Side-chain edits in a minibinder against a gamma-glutamylcyclotransferase family protein

The starting design was an 83-residue minibinder that set its first helix and several strands against a patch of strands and loops on a gamma-glutamylcyclotransferase family protein from Bacillaceae. All structures and effects on binding described here were computed, not measured.

Target: MSSKSQIQDKNMKSSLVFVYGTLRKGESNHHLLAGTNCVNERAWINGTLYDTGQGYPALSLTPFGSVYGEVYEVDDKLISKLDQLEGYQFGRERNLYEREMKKIMTNDGLVETYIYTVDHNPSLCIKRIECGDWVNRS

Starting design: MKKVRVIDTFKAKDFFKKVDELGLNIFLFEESEEEKKIREKFLEEEGLDEEDFEALFIGFNEEEGYFLFLLKDKTFRLAKLEP

Co-folded model of the target and the binder:
């Protein structure tokens, strides 16, 4: 009875996630994306990238600045694991990072993806990464 | 008084290539009164409608500033930013 073919024509049962830090190719947490499809190896969002000084970056959505990253297609199980990594729980008044849906500039134009951000958190927004690129930071 | 002179057209898939070639720092120009004036002038000069428009980016390097107009047909119009 278990047929998945019934839904293949209409849906990709997955979400897009923009990653800009330790989940990127070659970074410490990239293994969590093993087996996923990287749909854009280069993507961009308006914002400010910070080095938290703790081995990972933070992204604050600001009207200026650039943040570069990658886009991956992930299923619901993986989203739950990423939420745990980012300290996000739906409905909680305060999270370490928030998961938002935002427009990301890609080779396909602007696409909507999930992204993990911080908002006005001075304890995480320590040192700006001027180039906006965690992997190529100096 | 300021003109929006398009100097190049390219496809959205070439966005990062163009950014790299020109050495641009870019950001999305948020909706504002100034953005609206620039967008409306661009649309008028190009013979386009509001429904053709997707977004306006600003790009700059050490020498030049640019407007990058993204259209819904997944093309960009590049215009030089003039004082």

On the binder's helix, Phe16 lay among target Arg42, Ala43, Trp44, Tyr68, Met105 and Thr106. Binder Lys13 made a backbone hydrogen bond with target Asn107, and binder Asp20 formed a salt bridge with target Arg42. Along the binder's second strand, Ile26, Phe27 and Leu28 met target Trp44, Phe64 and Asn46, respectively. Binder Phe15, Phe57 and Phe76 gathered around target Met105, while binder Glu54 and Leu70 rested against target Leu110.

Each trial edited the parent, meaning the best binder so far, and was compared with it.

Trial 1. Phenylalanine 27 to tyrosine, glutamate 54 to methionine and phenylalanine 57 to tryptophan together ranked far lower. The original residues had touched target Phe64, Leu110 and Met105, respectively, and the variant could not be placed reliably. Larger aromatics may have crowded the interface, but no single edit could be blamed.

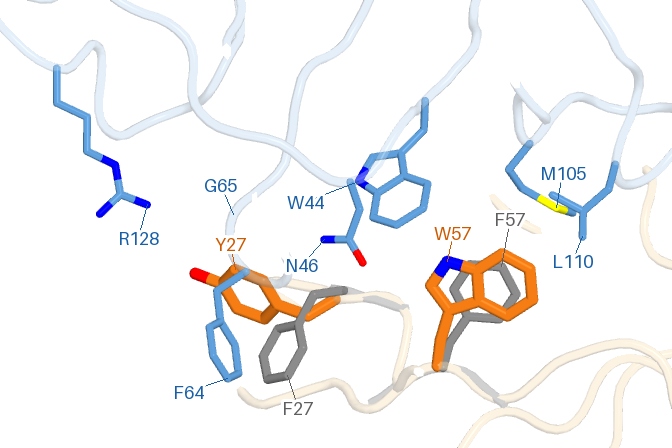
Phenylalanine 27 to tyrosine and phenylalanine 57 to tryptophan, laid onto the parent's pose near target Phe64, Met105 and Leu110, with old side chains gray, new ones orange and target residues blue. These views use one predicted model apiece and draw its polar contacts as dashes; the discussion ignores those that don't recur across predictions.

Trial 2. Lysine 13 to aspartate, phenylalanine 16 to isoleucine and aspartate 20 to tyrosine were predicted to weaken binding greatly. No dependable pose emerged. The edits reversed a charge beside target Asn107, removed the ring against target Trp44 and Tyr68, and took away the acid paired with target Arg42. Any of these could have mattered.

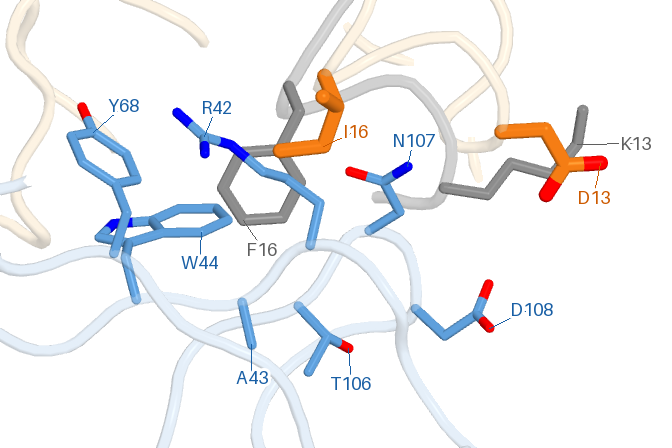
Phenylalanine 16 to isoleucine and lysine 13 to aspartate, with target Arg42, Trp44, Tyr68 and Asn107.

Trial 3. Phenylalanine 27 to leucine, leucine 28 to lysine and phenylalanine 76 to threonine were predicted to be strongly deleterious. The rings against target Phe64 and Met105 were gone, and the binder's placement became uncertain. Lysine could in principle have kept the backbone hydrogen bond to target Asn46, so lost nonpolar packing or the new charge seemed likelier causes.

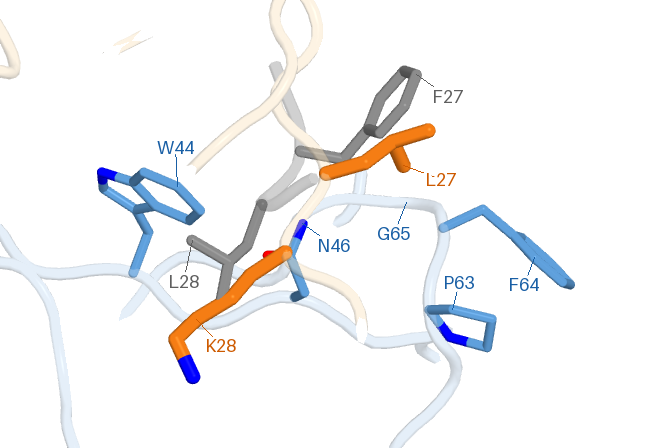
Phenylalanine 27 to leucine and leucine 28 to lysine, near target Trp44, Asn46, Pro63 and Phe64.

Trial 4. With alanine 12 to glycine and phenylalanine 16 to leucine, the design ranked far lower. It had no trustworthy pose. Binder Ala12 had only grazed the target around Asn107, whereas binder Phe16 had been extensively engaged. Leucine may have filled the ring's space poorly, although glycine could also have loosened the helix.

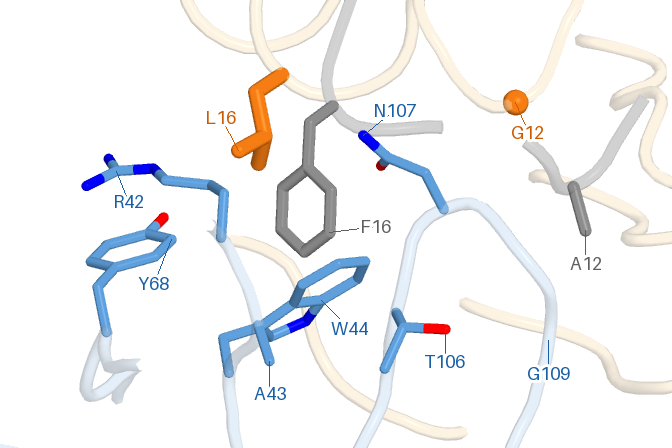
Phenylalanine 16 to leucine and alanine 12 to glycine, with target Trp44, Tyr68, Asn107 and Gly109.

Trial 5. Lysine 13 to asparagine plus phenylalanine 16 to serine was predicted to weaken binding sharply. New contacts could not be assigned with confidence. A small, polar serine would probably have left the surface around target Trp44 and Tyr68 uncovered, though its effect was not separated from that of the edit beside target Asn107.

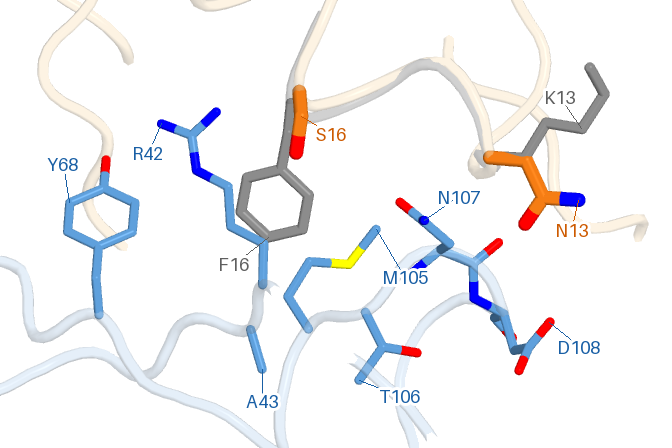
Phenylalanine 16 to serine and lysine 13 to asparagine, laid onto the parent's pose near target Arg42, Tyr68 and Asn107.

Trial 6. Isoleucine 26 to alanine and phenylalanine 27 to lysine ranked far below the parent. These strand neighbors had covered target Trp44 and Phe64, and the variant found no convincing position. Alanine offers little surface to a tryptophan ring, and lysine brings a charge that is costly to bury, so either could have contributed.

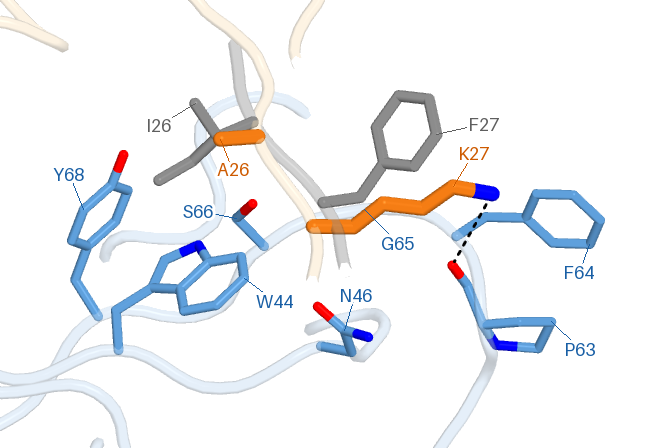
Isoleucine 26 to alanine and phenylalanine 27 to lysine, beside target Trp44, Asn46 and Phe64.

Trial 7. Phenylalanine 57 to glutamine, alone, was predicted to be strongly deleterious. The ring had lain against target Met105, and without it the complex was no longer modelled reliably. Methionine's polarizable sulfur pairs well with aromatic rings, and a polar amide was probably a poor substitute.

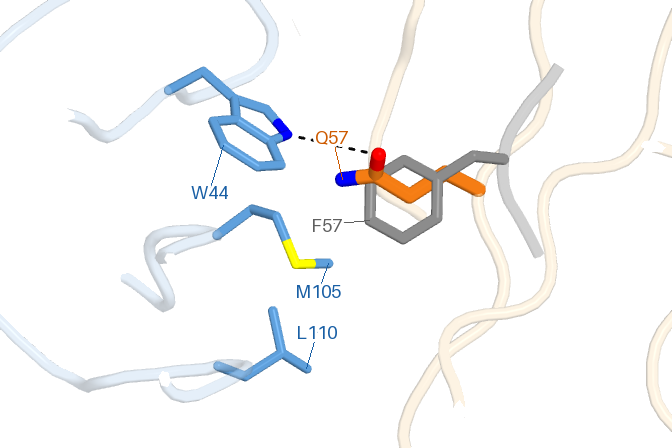
Phenylalanine 57 to glutamine, with target Trp44, Met105 and Leu110.

Trial 8. Lysine 13 to glutamine with isoleucine 26 to methionine was predicted to be neutral, and the parent was retained. Binder Gln13 kept the backbone-to-backbone bond with target Asn107 and traded packing there for further backbone hydrogen bonding. Binder Met26 still leaned on target Trp44. Both positions apparently tolerated a change that preserved their main interaction.

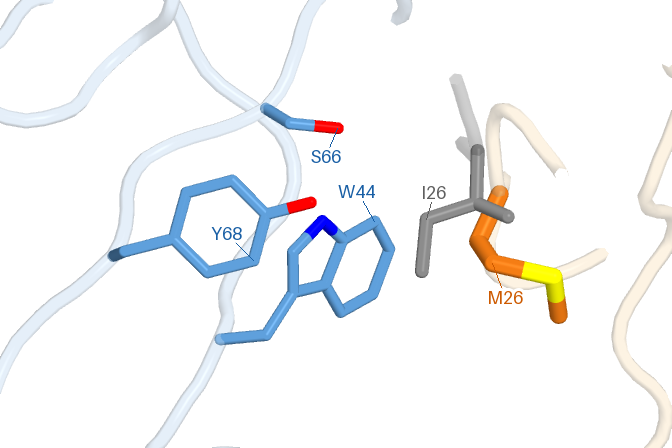
Isoleucine 26 to methionine, near target Trp44, Ser66 and Tyr68.

Trial 9. Phenylalanine 15 to isoleucine and valine 19 to isoleucine ranked much lower. Binder Phe15 had contacted target Met105, while binder Val19 had no consistent partner, and the variant's pose was unresolved. Losing a ring beside the methionine was a plausible cause, but extra bulk at binder position 19 could not be excluded.

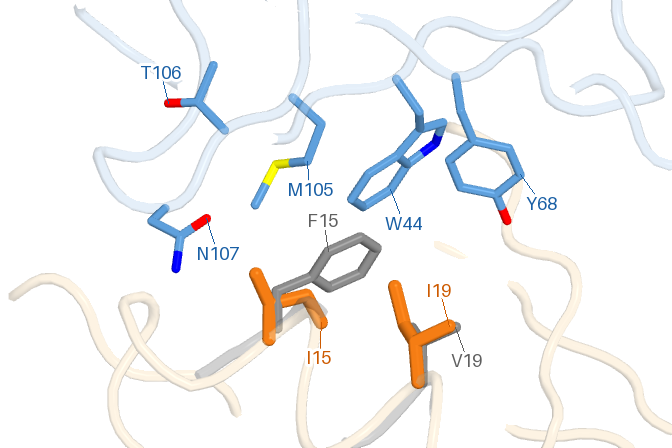
Phenylalanine 15 to isoleucine and valine 19 to isoleucine, with target Trp44, Tyr68 and Met105.

Trial 10. Aspartate 20 to leucine was predicted to weaken binding greatly. Leucine could not replace the salt bridge to target Arg42, and no reliable arrangement was found. This single edit suggested that a hydrophobic side chain was poorly suited to the arginine's neighborhood.

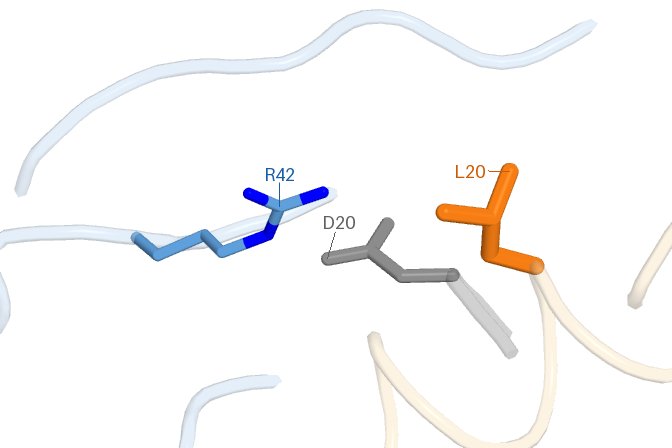
Aspartate 20 to leucine, beside target Arg42.

Trial 11. The combination of lysine 13 to tyrosine and phenylalanine 57 to tyrosine ranked far lower. The parent's residues had met target Asn107 and Met105, but the variant's contacts were too uncertain to read. A hydroxyl may have been unwelcome in the nonpolar cluster around the methionine, or a bulky ring may have disturbed the backbone pairing with the asparagine.

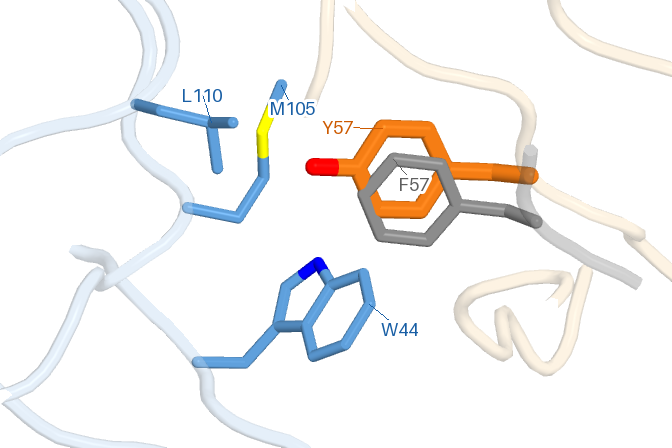
Phenylalanine 57 to tyrosine, with target Trp44, Met105 and Leu110.

Trial 12. Glutamate 30 to leucine, phenylalanine 57 to tyrosine and lysine 74 to isoleucine were predicted to be highly deleterious. Binder Glu30 had made no lasting contact, and binder Lys74 had only brushed target Asp108. The pose was again unreliable. Suspicion fell on the tyrosine shared with trial 11, although it was never tested alone.

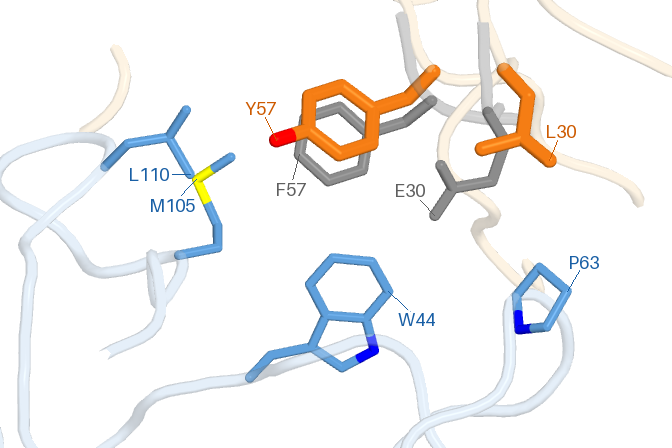
Phenylalanine 57 to tyrosine and glutamate 30 to leucine, with target Trp44, Pro63, Met105 and Leu110.

Trial 13. Lysine 13 to isoleucine, phenylalanine 16 to methionine and glutamate 54 to lysine ranked much lower. The variant lacked a well-defined placement. Flexible methionine may not have reproduced the flat ring's fit against target Trp44 and Tyr68, but the edit beside target Asn107 and the charge reversal near target Leu110 clouded that reading.

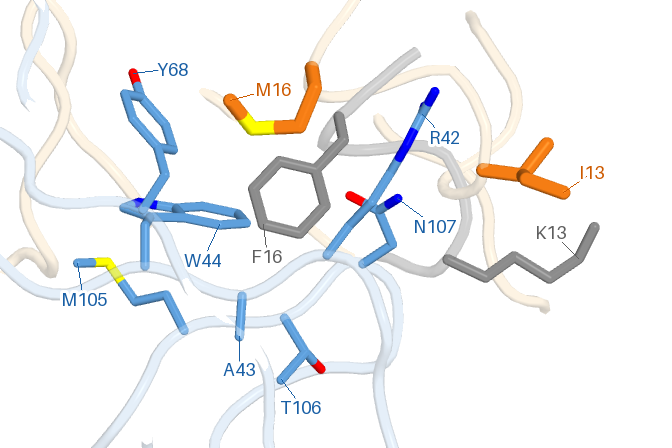
Phenylalanine 16 to methionine and lysine 13 to isoleucine, near target Arg42, Trp44, Tyr68 and Asn107.

Trial 14. Aspartate 20 to glutamate and glutamate 30 to glutamine were predicted to strengthen binding, and both were carried forward. The contacts did not explain the gain: binder Glu20 showed no persistent salt bridge to target Arg42 at this stage, and binder loop position 30 had no regular partner before or after. Chemically, the pair lengthened the acid on the helix and removed a negative charge from the loop.

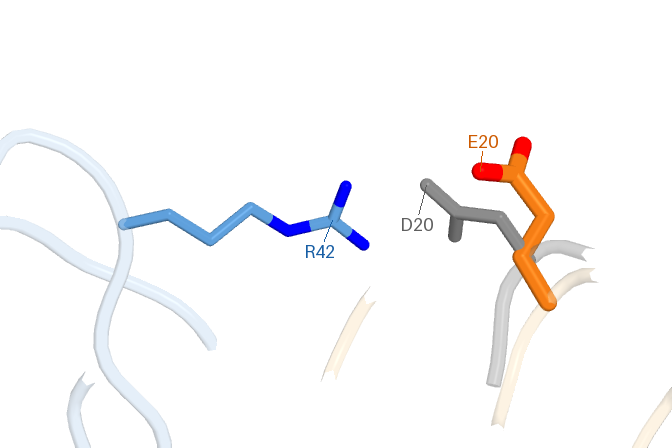
Aspartate 20 to glutamate, beside target Arg42.

Trial 15. Phenylalanine 27 to asparagine ranked higher, giving a new parent. Packing against target Phe64 gave way to a hydrogen bond with target Asn46. A small, neutral amide can both donate and accept hydrogen bonds, which may have suited this partly polar patch of target loops better than the ring did.

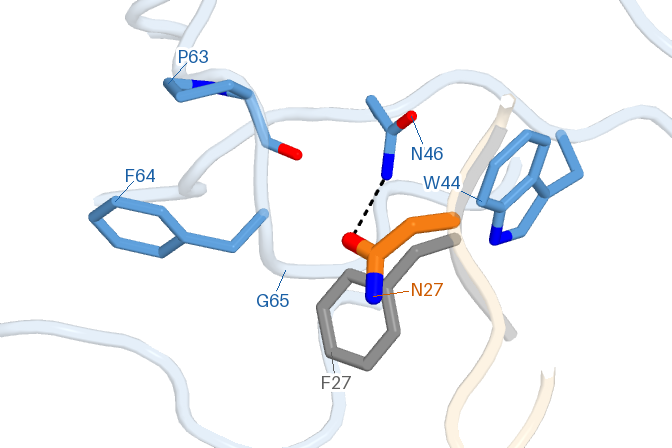
Phenylalanine 27 to asparagine, with target Asn46, Pro63 and Phe64.

Trial 16. Phenylalanine 76 to tryptophan was predicted to weaken binding severely. The original ring had sat against target Met105, and the variant could not be positioned with confidence. Aromatic character alone was evidently insufficient, perhaps because the larger indole did not fit the cluster or the binder's own core.

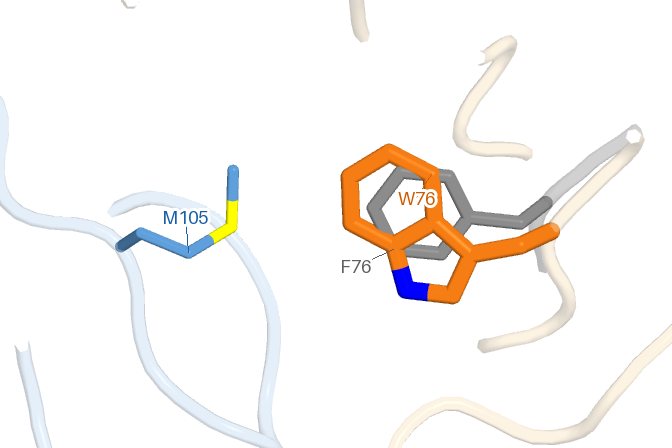
Phenylalanine 76 to tryptophan, beside target Met105.

Trial 17. Lysine 2 to isoleucine, isoleucine 26 to leucine and leucine 70 to valine were predicted to be beneficial, and all entered the parent. Binder Leu26 stayed on target Trp44 and added a backbone hydrogen bond to target Asn46. Binder Val70 still met target Leu110, while binder position 2 remained without a stable contact. Elsewhere, binder Leu28 gained packing and a backbone-to-backbone bond with target Pro63, and binder Glu54 gained a salt bridge with target Lys103. In exchange, binder Leu28 left target Trp44, and binder Asn27 lost its bond to target Asn46. The second strand may have settled into a better fit, but no edit could be credited individually.

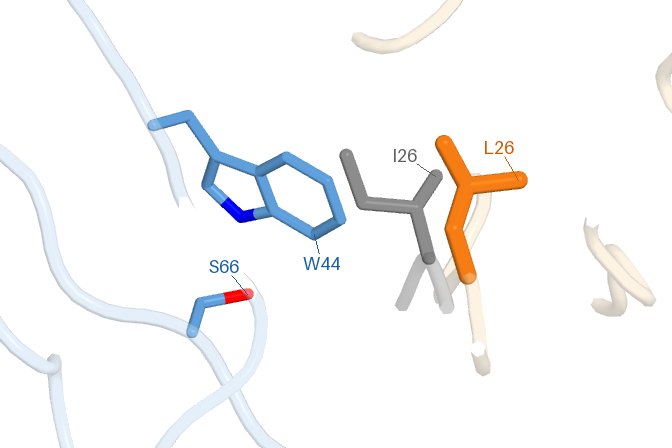
Isoleucine 26 to leucine, near target Trp44 and Ser66.

Trial 18. Phenylalanine 16 to tyrosine ranked far lower. Binder Tyr16 hydrogen-bonded to the backbone of target Arg42 and still lay against that residue and target Trp44, but lost the packing with target Ala43, Tyr68, Thr106 and Asn107. Binder Phe15 picked up target Trp44, while binder Leu28 stopped packing against target Pro63. Accommodating the hydroxyl probably displaced the ring, at a cost the new bond did not repay.

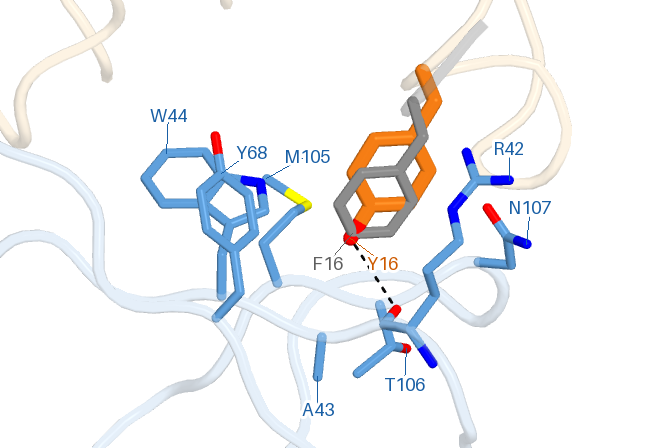
Phenylalanine 16 to tyrosine, among target Arg42, Ala43, Trp44, Tyr68, Thr106 and Asn107.

The best design overall came from trial 17 and carried Ile2, Glu20, Leu26, Asn27, Gln30 and Val70. It ranked far higher than the start, with a confidently predicted interface. In its final model, binder Glu20 did form the salt bridge with target Arg42, binder Asn27 rested against target Phe64, and binder Lys74 hydrogen-bonded to the backbone of target Asp108.

Final design: MIKVRVIDTFKAKDFFKKVEELGLNLNLFQESEEEKKIREKFLEEEGLDEEDFEALFIGFNEEEGYFLFVLKDKTFRLAKLEP

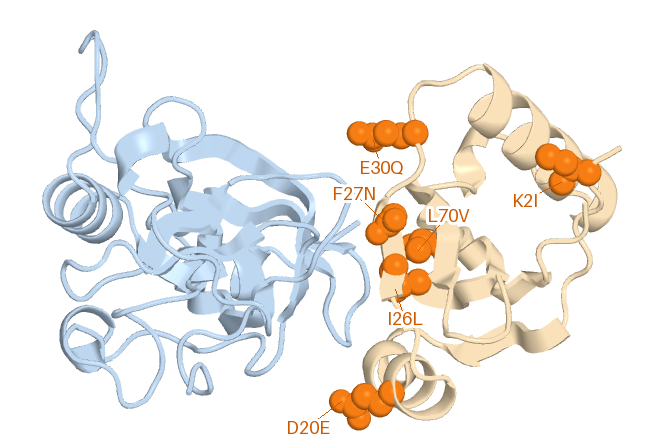
The whole final complex, with the target pale blue, the binder pale orange and side chains that differ from the start as orange spheres.

For this target, the predictions favored a closely fitted set of phenylalanines. Binder Phe16 belonged among target Arg42, Trp44 and Tyr68, and binder Phe57 and Phe76 against target Met105, probably joined by binder Phe15. Every variant that altered one of these ranked far lower. The clearest substitutions to avoid, because each was tested alone, were tyrosine at binder position 16, glutamine at 57 and tryptophan at 76, along with leucine in place of the acid at 20.

Around that core, the predictions favored an acid at binder position 20 facing target Arg42, a medium-sized hydrophobic residue at 26 against target Trp44, asparagine over phenylalanine at 27, and an aliphatic residue at 70 beside target Leu110. The best design also paired binder Glu54 with target Lys103 and used the backbone at binder positions 13, 26 and 28 to hold the target's loops. The predicted gains all came from adjusting these surroundings and positions outside the interface while leaving the core rings intact.